Engineer: What is the target, and where does the binder sit?

Analyst: It is a phosphoadenosine phosphosulphate reductase domain-containing protein from Eubacteriales. The site is an exposed strand and its flanking helices. All structures and binding effects here are predictions from modelled interfaces, not measurements.

Engineer: The target sequence is: MRYICNWSGGKDSTASIILAHENNEPLNIILFVEVMYDHKRGISGENPKHMAFIENTAKPLFESWGYQVVILRSAKDYLSFFNHIIQNPTKHKEHKGLRFGFPHTGTCGIKRDCKIKAINDFLKTFDEQVIQYIGICPEEHKRLTSLHKQENSMSLLEKYGFSEKMAMEKCREYGLLSPGYELSDRGGCWFCPNAKLDEHREIKKIFPEIWKEFVSLEKETDVANSIWNIYGKYTLQEIDRLLGKDDRNNPCQPF

The starting 65-residue minibinder is: MKRERSTRTATLRDPETGEDVTATFVLDRLEGVKNPSLSIDLGVPPSVWRLQLREAERLLKEAAR

Computed backbone of the complex, before any changes:
């Protein structure tokens, strides 16, 4: 019997690992999937502060507790998703031969293709029964109903009655709240429309060439899904201009 | 706390093309911790993923002994 935690570095999955440690629940492997922006160049899609938290704070602590941490880098990346050529469109036949473009914000194709598939493929390699810990809080009734239909999955947050607030407080007790993702189990990709403006500012500062490349995707032609944030207030070009205005409006001038 | 990092490679035969693919695995071991941690690059062709992930499991089991 093998026990594996699907770990995003977010508060719920992190609290699940802490509960396993505190209560001597069986746990062998902590599985984290790193989503990539560009795999060939080694450019992560994870927030740099989140990856630093994963590698330098959480992973060493879990290892000291006797757990094995497995970090999988996704084979599919953001750019390969964007540049995928549509071959067999079902609804919009005019999209045949176009690049797919930006992932939809409601159902994230990046999470499906880069994270969830990698997890499932990894779990299939074991010759023994695998039990998964999934960080689902007791108040998430619909998710728990779906979880209970699965024979080999359970929630330690449900078992011990840990709300999202209690999960966050447990993580804080151990110094295991990720700087960018303390309220989310999704692992927060920096290219996601749901990312905060401060995260975009940080990426532009750290990776200015990659940020410029990413912004330029909005101007690409022969793209079926050309709108980065279909439900949001701002285009990617507008976000980039907002970050530039902040630089001009906050000069470091000696007076 | 002292960390030991080593790199392992495996040559995996792609079942769809018959070509050899090199897969890389990074093992991390903290001083005083028996079981290593593993980082895996899934950048190989999808046809090789099952072989690559099976090799990852073997390395984890081998290092845990």
């Amino acid at each position: 019997m093998r026990y594996i935690c699907n770990w995003s570095g977010g508060k719920d999955s992190t609290a699940s690992i802490i509960l396993a440690h505190e209560n001597n629940e069986p746990l062998n492997i902590i599985l984290f999937v790193e989503v990539m922006y560009d795999h060939k160049r080694g450019i992560s899609g994870e927030n740099p502060k989140h990856m630093a938290f994963i590698e330098n704070t959480a992973k060493p602590l879990f290892e000291s507790w006797g757990y094995q941490v497995v970090i999988l880098r996704s084979a599919k990346d953001y750019l390969s998703f964007f540049n995928h050529i549509i071959q067999n469109p079902t609804k919009h036949k005019e999209h045949k031969g176009l690049r797919f473009g930006f992932p939809h914000t409601g159902t994230c194709g990046i999470k499906r293709d880069c994270k969830i598939k990698a997890i499932n493929d990894f779990l299939k390699t074991f010759d023994e029964q695998v039990i998964q810990y999934i960080g689902i809080c007791p108040e998430e009734h619909k998710r728990l109903t779906s979880l209970h239909k699965q024979e080999n999955s359970m929630s330690l947050l449900e078992k011990y009655g840990f709300s999202e607030k209690m999960a966050m407080e447990k993580c804080r007790e151990y110094g295991l709240l990720s700087p960018g993702y303390e309220l989310s189990d999704r692992g927060g990709c920096w290219f996601c429309p749901n990312a905060k403006l401060d995260e975009h500012r940080e990426i532009k500062k750290i990776f200015p060439e990659i940020w410029k490349e990413f912004v330029s995707l909005e101007k690409e032609t022969d793209v079926a899904n050309s709108i980065w944030n279909i439900y949001g207030k701002y285009t990617l070009q507008e976000i980039d201009r907002l970050l530039g205005k902040d630089d001009r409006n906050n000069p470091c001038q000696p007076f | 706390m002292k960390r030991e990092r080593s790199t392992r490679t495996a040559t995996l035969r792609d079942p769809e093309t018959g070509e050899d693919v090199t897969a890389t695995f990074v093992l991390d071991r903290l001083e005083g911790v028996k079981n290593p941690s593993l980082s895996i690059d899934l950048g190989v062709p999808p046809s090789v993923w099952r072989l690559q992930l099976r090799e990852a499991e073997r390395l984890l089991k081998e290092a845990a002994r």

How do they meet?

Analyst: Binder Leu38, Ile40 and Leu42 make backbone hydrogen bonds along the target strand at Val69, Ile71 and Arg73. On one side, the binder's sheet meets the target helix carrying Lys59 and Glu63. On the other, its helix lies against the target's Lys117 to Phe126 stretch. Each variant is compared with the parent, the best design so far.

Engineer: What does Val33→Met do?

Analyst: It is computed to be unfavorable. This loop valine rests against target Glu63, and the variant has no reliable placement. A short, branched side chain may fit better there.

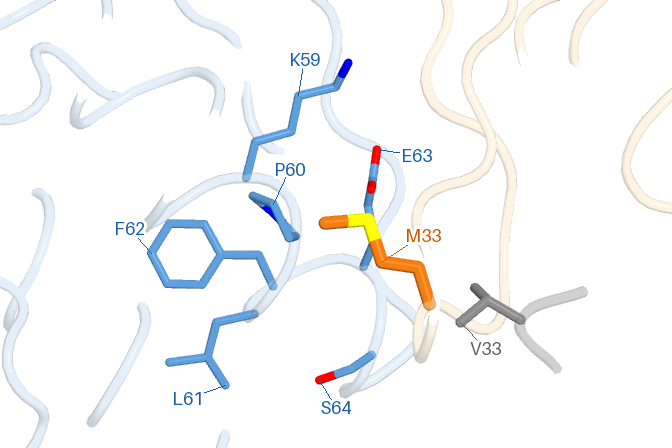
Val33→Met overlaid on the parent's pose near target Glu63, with the old side chain gray, the new one orange and target residues blue. The close-ups each come from a single predicted structure, whose polar contacts are dashed; a bond that most other predictions lack is treated as absent in the text.

Engineer: And Ile40→Tyr, Asp41→Gln, Leu42→Gln and Gly43→Phe together?

Analyst: That variant is expected to be a weaker binder. In the parent, Ile40 and Leu42 touch target Leu72 and Ser74, Asp41 hydrogen-bonds to target His39, and Gly43 only grazes the surface. The new pose is uncertain; added bulk may disturb the strand pairing.

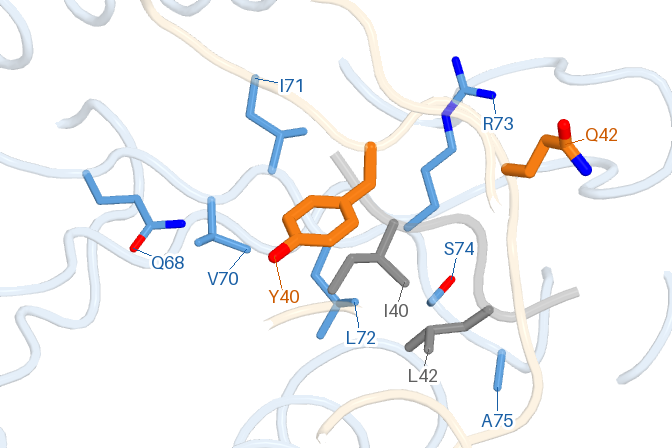
Ile40→Tyr and Leu42→Gln beside target Val70 through Ala75.

Engineer: What about Lys61→Trp, in the binder's helix?

Analyst: The mutation is computed to be unfavorable. It removes a positive charge near target Arg2, which might seem helpful, but no dependable pose emerges. The contacts don't explain this result.

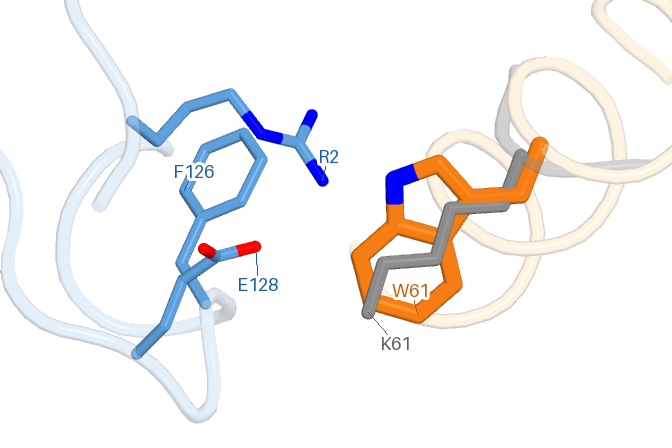
Lys61→Trp overlaid on the parent's pose near target Arg2, Phe126 and Glu128.

Engineer: How does Glu57→Gln fare?

Analyst: It is expected to be a far stronger binder and becomes the parent. The helix's glutamate touches target Phe126; glutamine keeps that contact, reaches target Phe122 and hydrogen-bonds to Thr125. A neutral amide is probably easier to bury beside aromatic rings, and unlike a carboxylate it can donate a hydrogen bond.

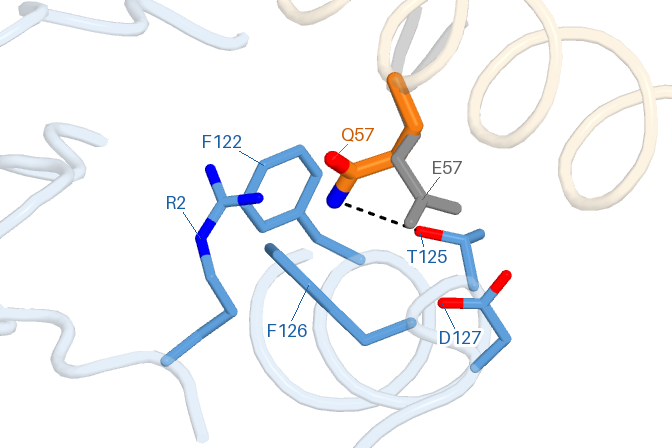
Glu57→Gln among target Phe122, Thr125 and Phe126.

Engineer: What of Leu38→Phe, Ile40→Val, Asp41→Trp and Leu53→Ile?

Analyst: Together they are computed to be unfavorable. The strand pairing survives, and Phe38 gains contact with target Val70. However, position 41 loses its hydrogen bond to target His39, position 53 no longer reaches target Asp121, and binder Gln57 leaves target Phe122. These losses may outweigh the gain.

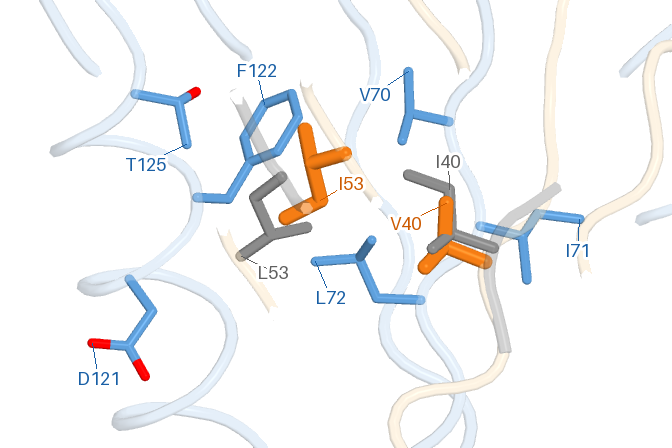
Leu53→Ile and Ile40→Val near target Leu72, Asp121, Phe122 and Thr125.

Engineer: And Leu38→Tyr with Arg54→Thr?

Analyst: A much weaker binder is expected. The parent's Leu38 pairs with the target strand, while its Arg54 leans on target Thr125. The variant cannot be placed reliably, and the two effects cannot be separated.

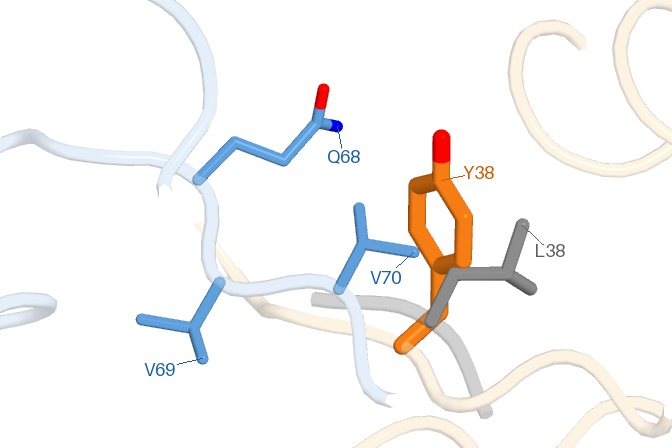
Leu38→Tyr beside target Gln68, Val69 and Val70.

Engineer: What happens with Val33→Lys, Leu38→Lys, Ser39→Met and Leu53→Ile?

Analyst: The set is computed to be strongly unfavorable. Ser39 hardly meets the target, but the other three engage its strand and both flanking helices. With no trustworthy pose, I can only infer that lysines may be costly replacements for hydrophobic interface residues.

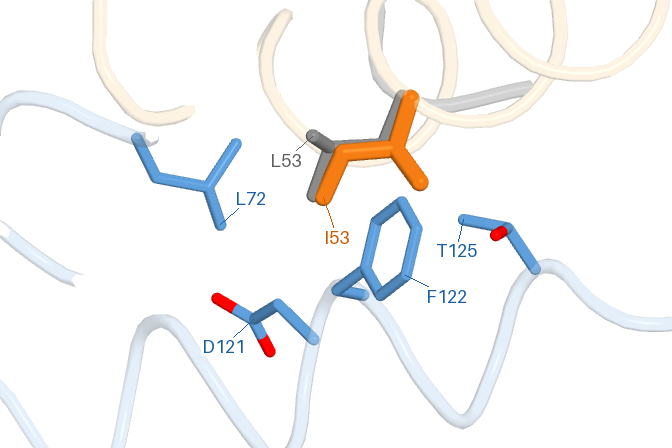
Leu53→Ile overlaid on the parent's pose near target Leu72, Asp121, Phe122 and Thr125.

Engineer: How about Asp28→Leu, on the binder's second strand?

Analyst: This variant is expected to be a far weaker binder. Aspartate forms a salt bridge with target Lys59, which leucine cannot do, and the pose becomes uncertain. That bridge seems to outweigh any repulsion from nearby target Glu63.

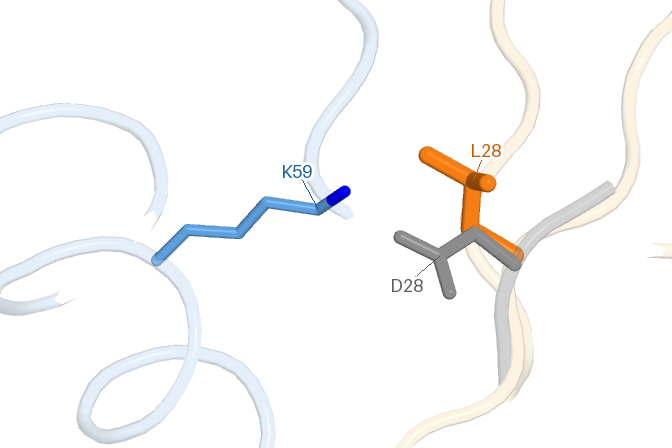
Asp28→Leu overlaid on the parent's pose beside target Lys59.

Engineer: And Leu30→Pro, Leu38→Ala, Ile40→Glu and Lys61→Arg?

Analyst: They are computed to be highly unfavorable, with no settled placement. In the parent, Leu30 touches target Pro60 and Ile40 touches target Leu72. Proline may disrupt the binder's sheet, while alanine and glutamate make the pairing strand less hydrophobic. Arginine keeps the positive charge at 61. No single cause is isolated.

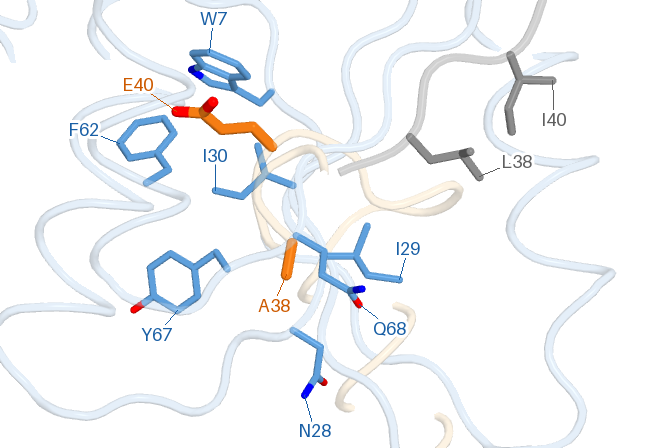
Leu38→Ala and Ile40→Glu overlaid on the parent's pose, with target Ile29, Tyr67 and Gln68.

Engineer: What does Leu60→Phe do?

Analyst: It is expected to give a much weaker binder. This helix leucine lightly brushes target Gln68 and Val70. Phenylalanine settles against Gln68, but binder Gln57 loses target Phe122 and binder Trp49 loses target Ala75, suggesting that the ring displaces the helix.

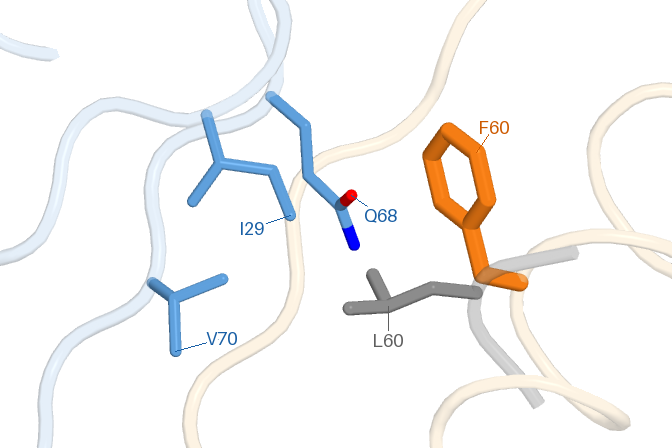
Leu60→Phe near target Ile29, Gln68 and Val70.

Engineer: What about Leu42→Glu with Arg50→Phe?

Analyst: The pair is computed to be favorable, and both carry forward. Arg50 only skims the target helix, whereas Phe50 lies against its Asp121, Lys124 and Thr125. Glu42 makes no lasting contact, and binder positions 40 and 42 lose their backbone bonds to target Arg73. The ring's packing plausibly outweighs that loss, though neither mutation appears alone.

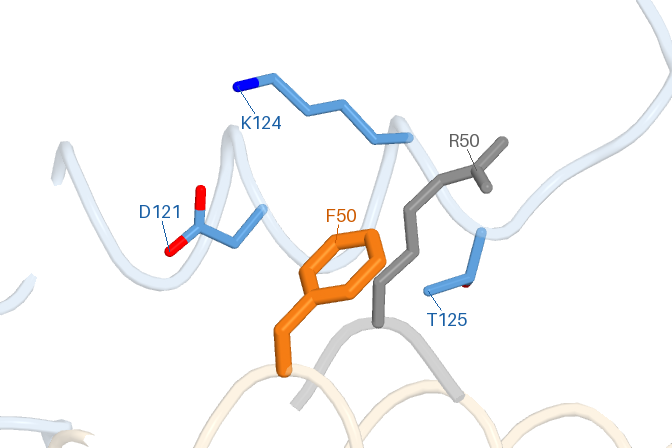
Arg50→Phe beside target Asp121, Lys124 and Thr125.

Engineer: And Glu42→Leu, Trp49→Met, Gln57→Asn and Lys61→Arg?

Analyst: This variant is expected to be a stronger binder and becomes the parent. The restored Leu42 contacts target Leu72, Arg73 and Ala75, and the backbone bonds to Arg73 return. Asn57 keeps glutamine's hydrogen bond to target Thr125 and adds one to that residue's backbone. Position 61 trades a salt bridge with target Asp127 for one with Glu128, although it sits near target Arg2. Met49 touches target Lys117 but gives up tryptophan's broader contacts. The credit belongs to the combination.

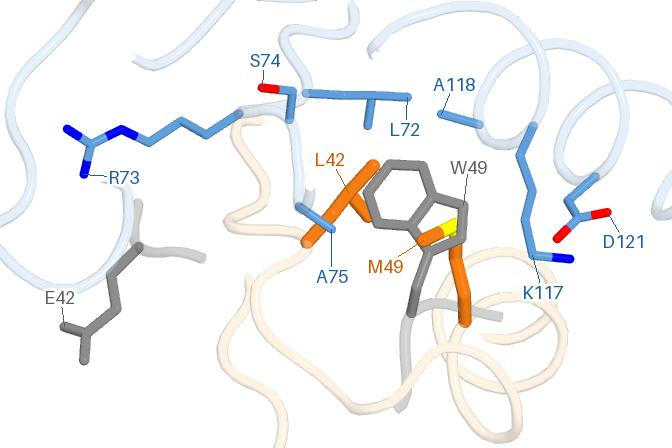
Trp49→Met and Glu42→Leu near target Leu72, Arg73, Ala75 and Lys117.

Engineer: How does Pro36→Thr fare?

Analyst: It is computed to be unfavorable. Either loop residue hydrogen-bonds through its backbone to target Gln68. Elsewhere, binder Asp41 swaps its bond to target His39 for a salt bridge with Arg73. The contacts offer no clear explanation, though proline's rigidity may help shape the loop.

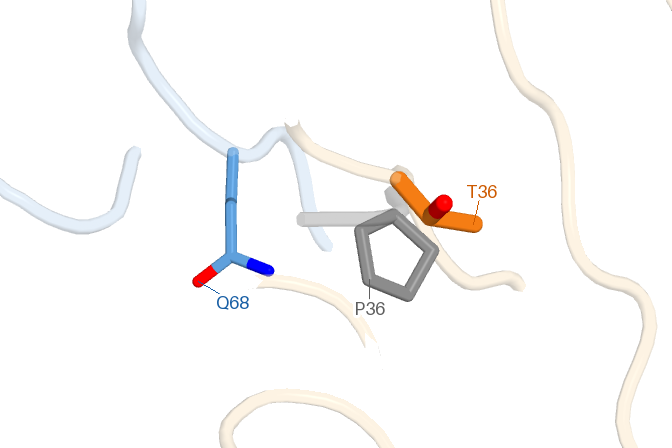
Pro36→Thr beside target Gln68.

Engineer: What of Pro46→Gln with Leu60→His?

Analyst: A far weaker binder is expected. Pro46, in the binder's helix, has no consistent target contact, but this parent's Leu60 nestles against target Gln68, Val70 and Phe122. Polar histidine may suit that patch poorly, although the pose is unreliable and losing the proline could also matter.

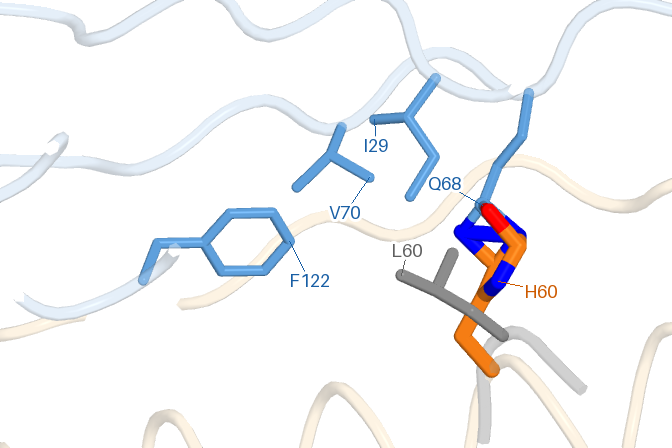
Leu60→His near target Ile29, Gln68, Val70 and Phe122.

Engineer: And Leu60→Tyr?

Analyst: That is computed to be strongly unfavorable. Tyrosine touches target Ile29 and Gln68, but loses leucine's contacts with target Val70 and Phe122 and its backbone hydrogen bond to Gln68. Taken with phenylalanine and histidine, this suggests that rings fit poorly here.

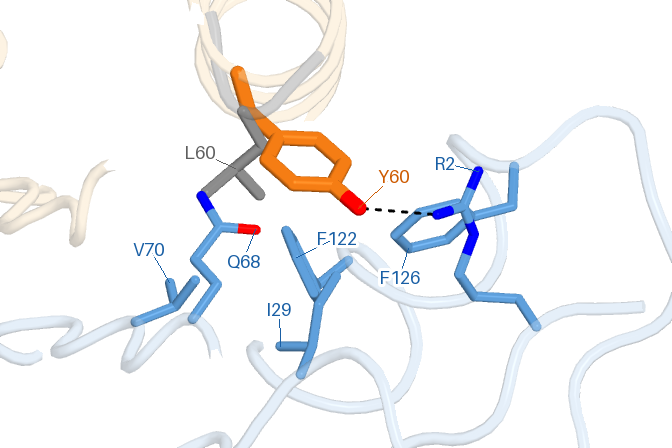
Leu60→Tyr among target Ile29, Gln68, Val70 and Phe122.

Engineer: What does Ser37→Leu do?

Analyst: The variant is expected to be a much weaker binder. On the pairing strand, serine hydrogen-bonds to target Glu63 and the backbone of Val69. Leucine has no hydroxyl and probably crowds the spot, though there is no dependable pose to confirm it.

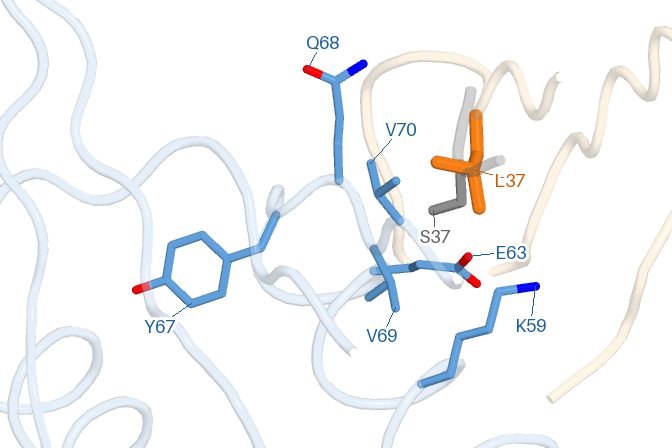
Ser37→Leu overlaid on the parent's pose near target Lys59, Glu63 and Val69.

Engineer: Which design comes out best overall?

Analyst: The one differing from the start by Trp49→Met, Arg50→Phe, Glu57→Asn and Lys61→Arg. It is expected to be a far stronger binder than the start, and its interface is modelled with confidence.

Its sequence is: MKRERSTRTATLRDPETGEDVTATFVLDRLEGVKNPSLSIDLGVPPSVMFLQLREANRLLREAAR

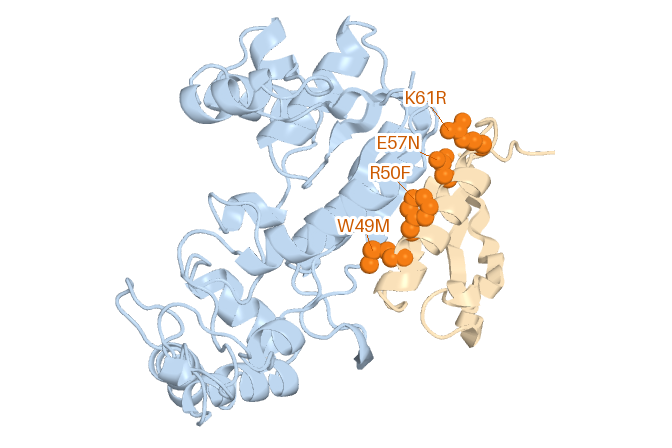
The whole final complex, with the target pale blue, the binder pale orange and side chains that differ from the start as orange spheres.

Engineer: So what does this target want from a binder?

Analyst: The predictions favor a strand paired with target Val69 through Arg73, carrying aliphatic side chains at binder positions 38, 40 and 42. Around it they favor polar anchors: a small hydroxyl at 37 for target Glu63 and Val69, and an acid at 28 for target Lys59. Valine at 33 and proline at 36 are preferred to the replacements tried.

On the binder's helix, the clearest preference is a neutral amide over an acid at 57, beside target Thr125 and Phe126. Leucines at 53 and 60 cover the patch around target Phe122. Phenylalanine at 50, methionine at 49 and arginine at 61 have support only in combinations.

The predictions argue against rings at 60, tryptophan at 61, and leucine in place of either polar anchor. Charged residues at 38 and 40 also look risky, though they appear only alongside other mutations.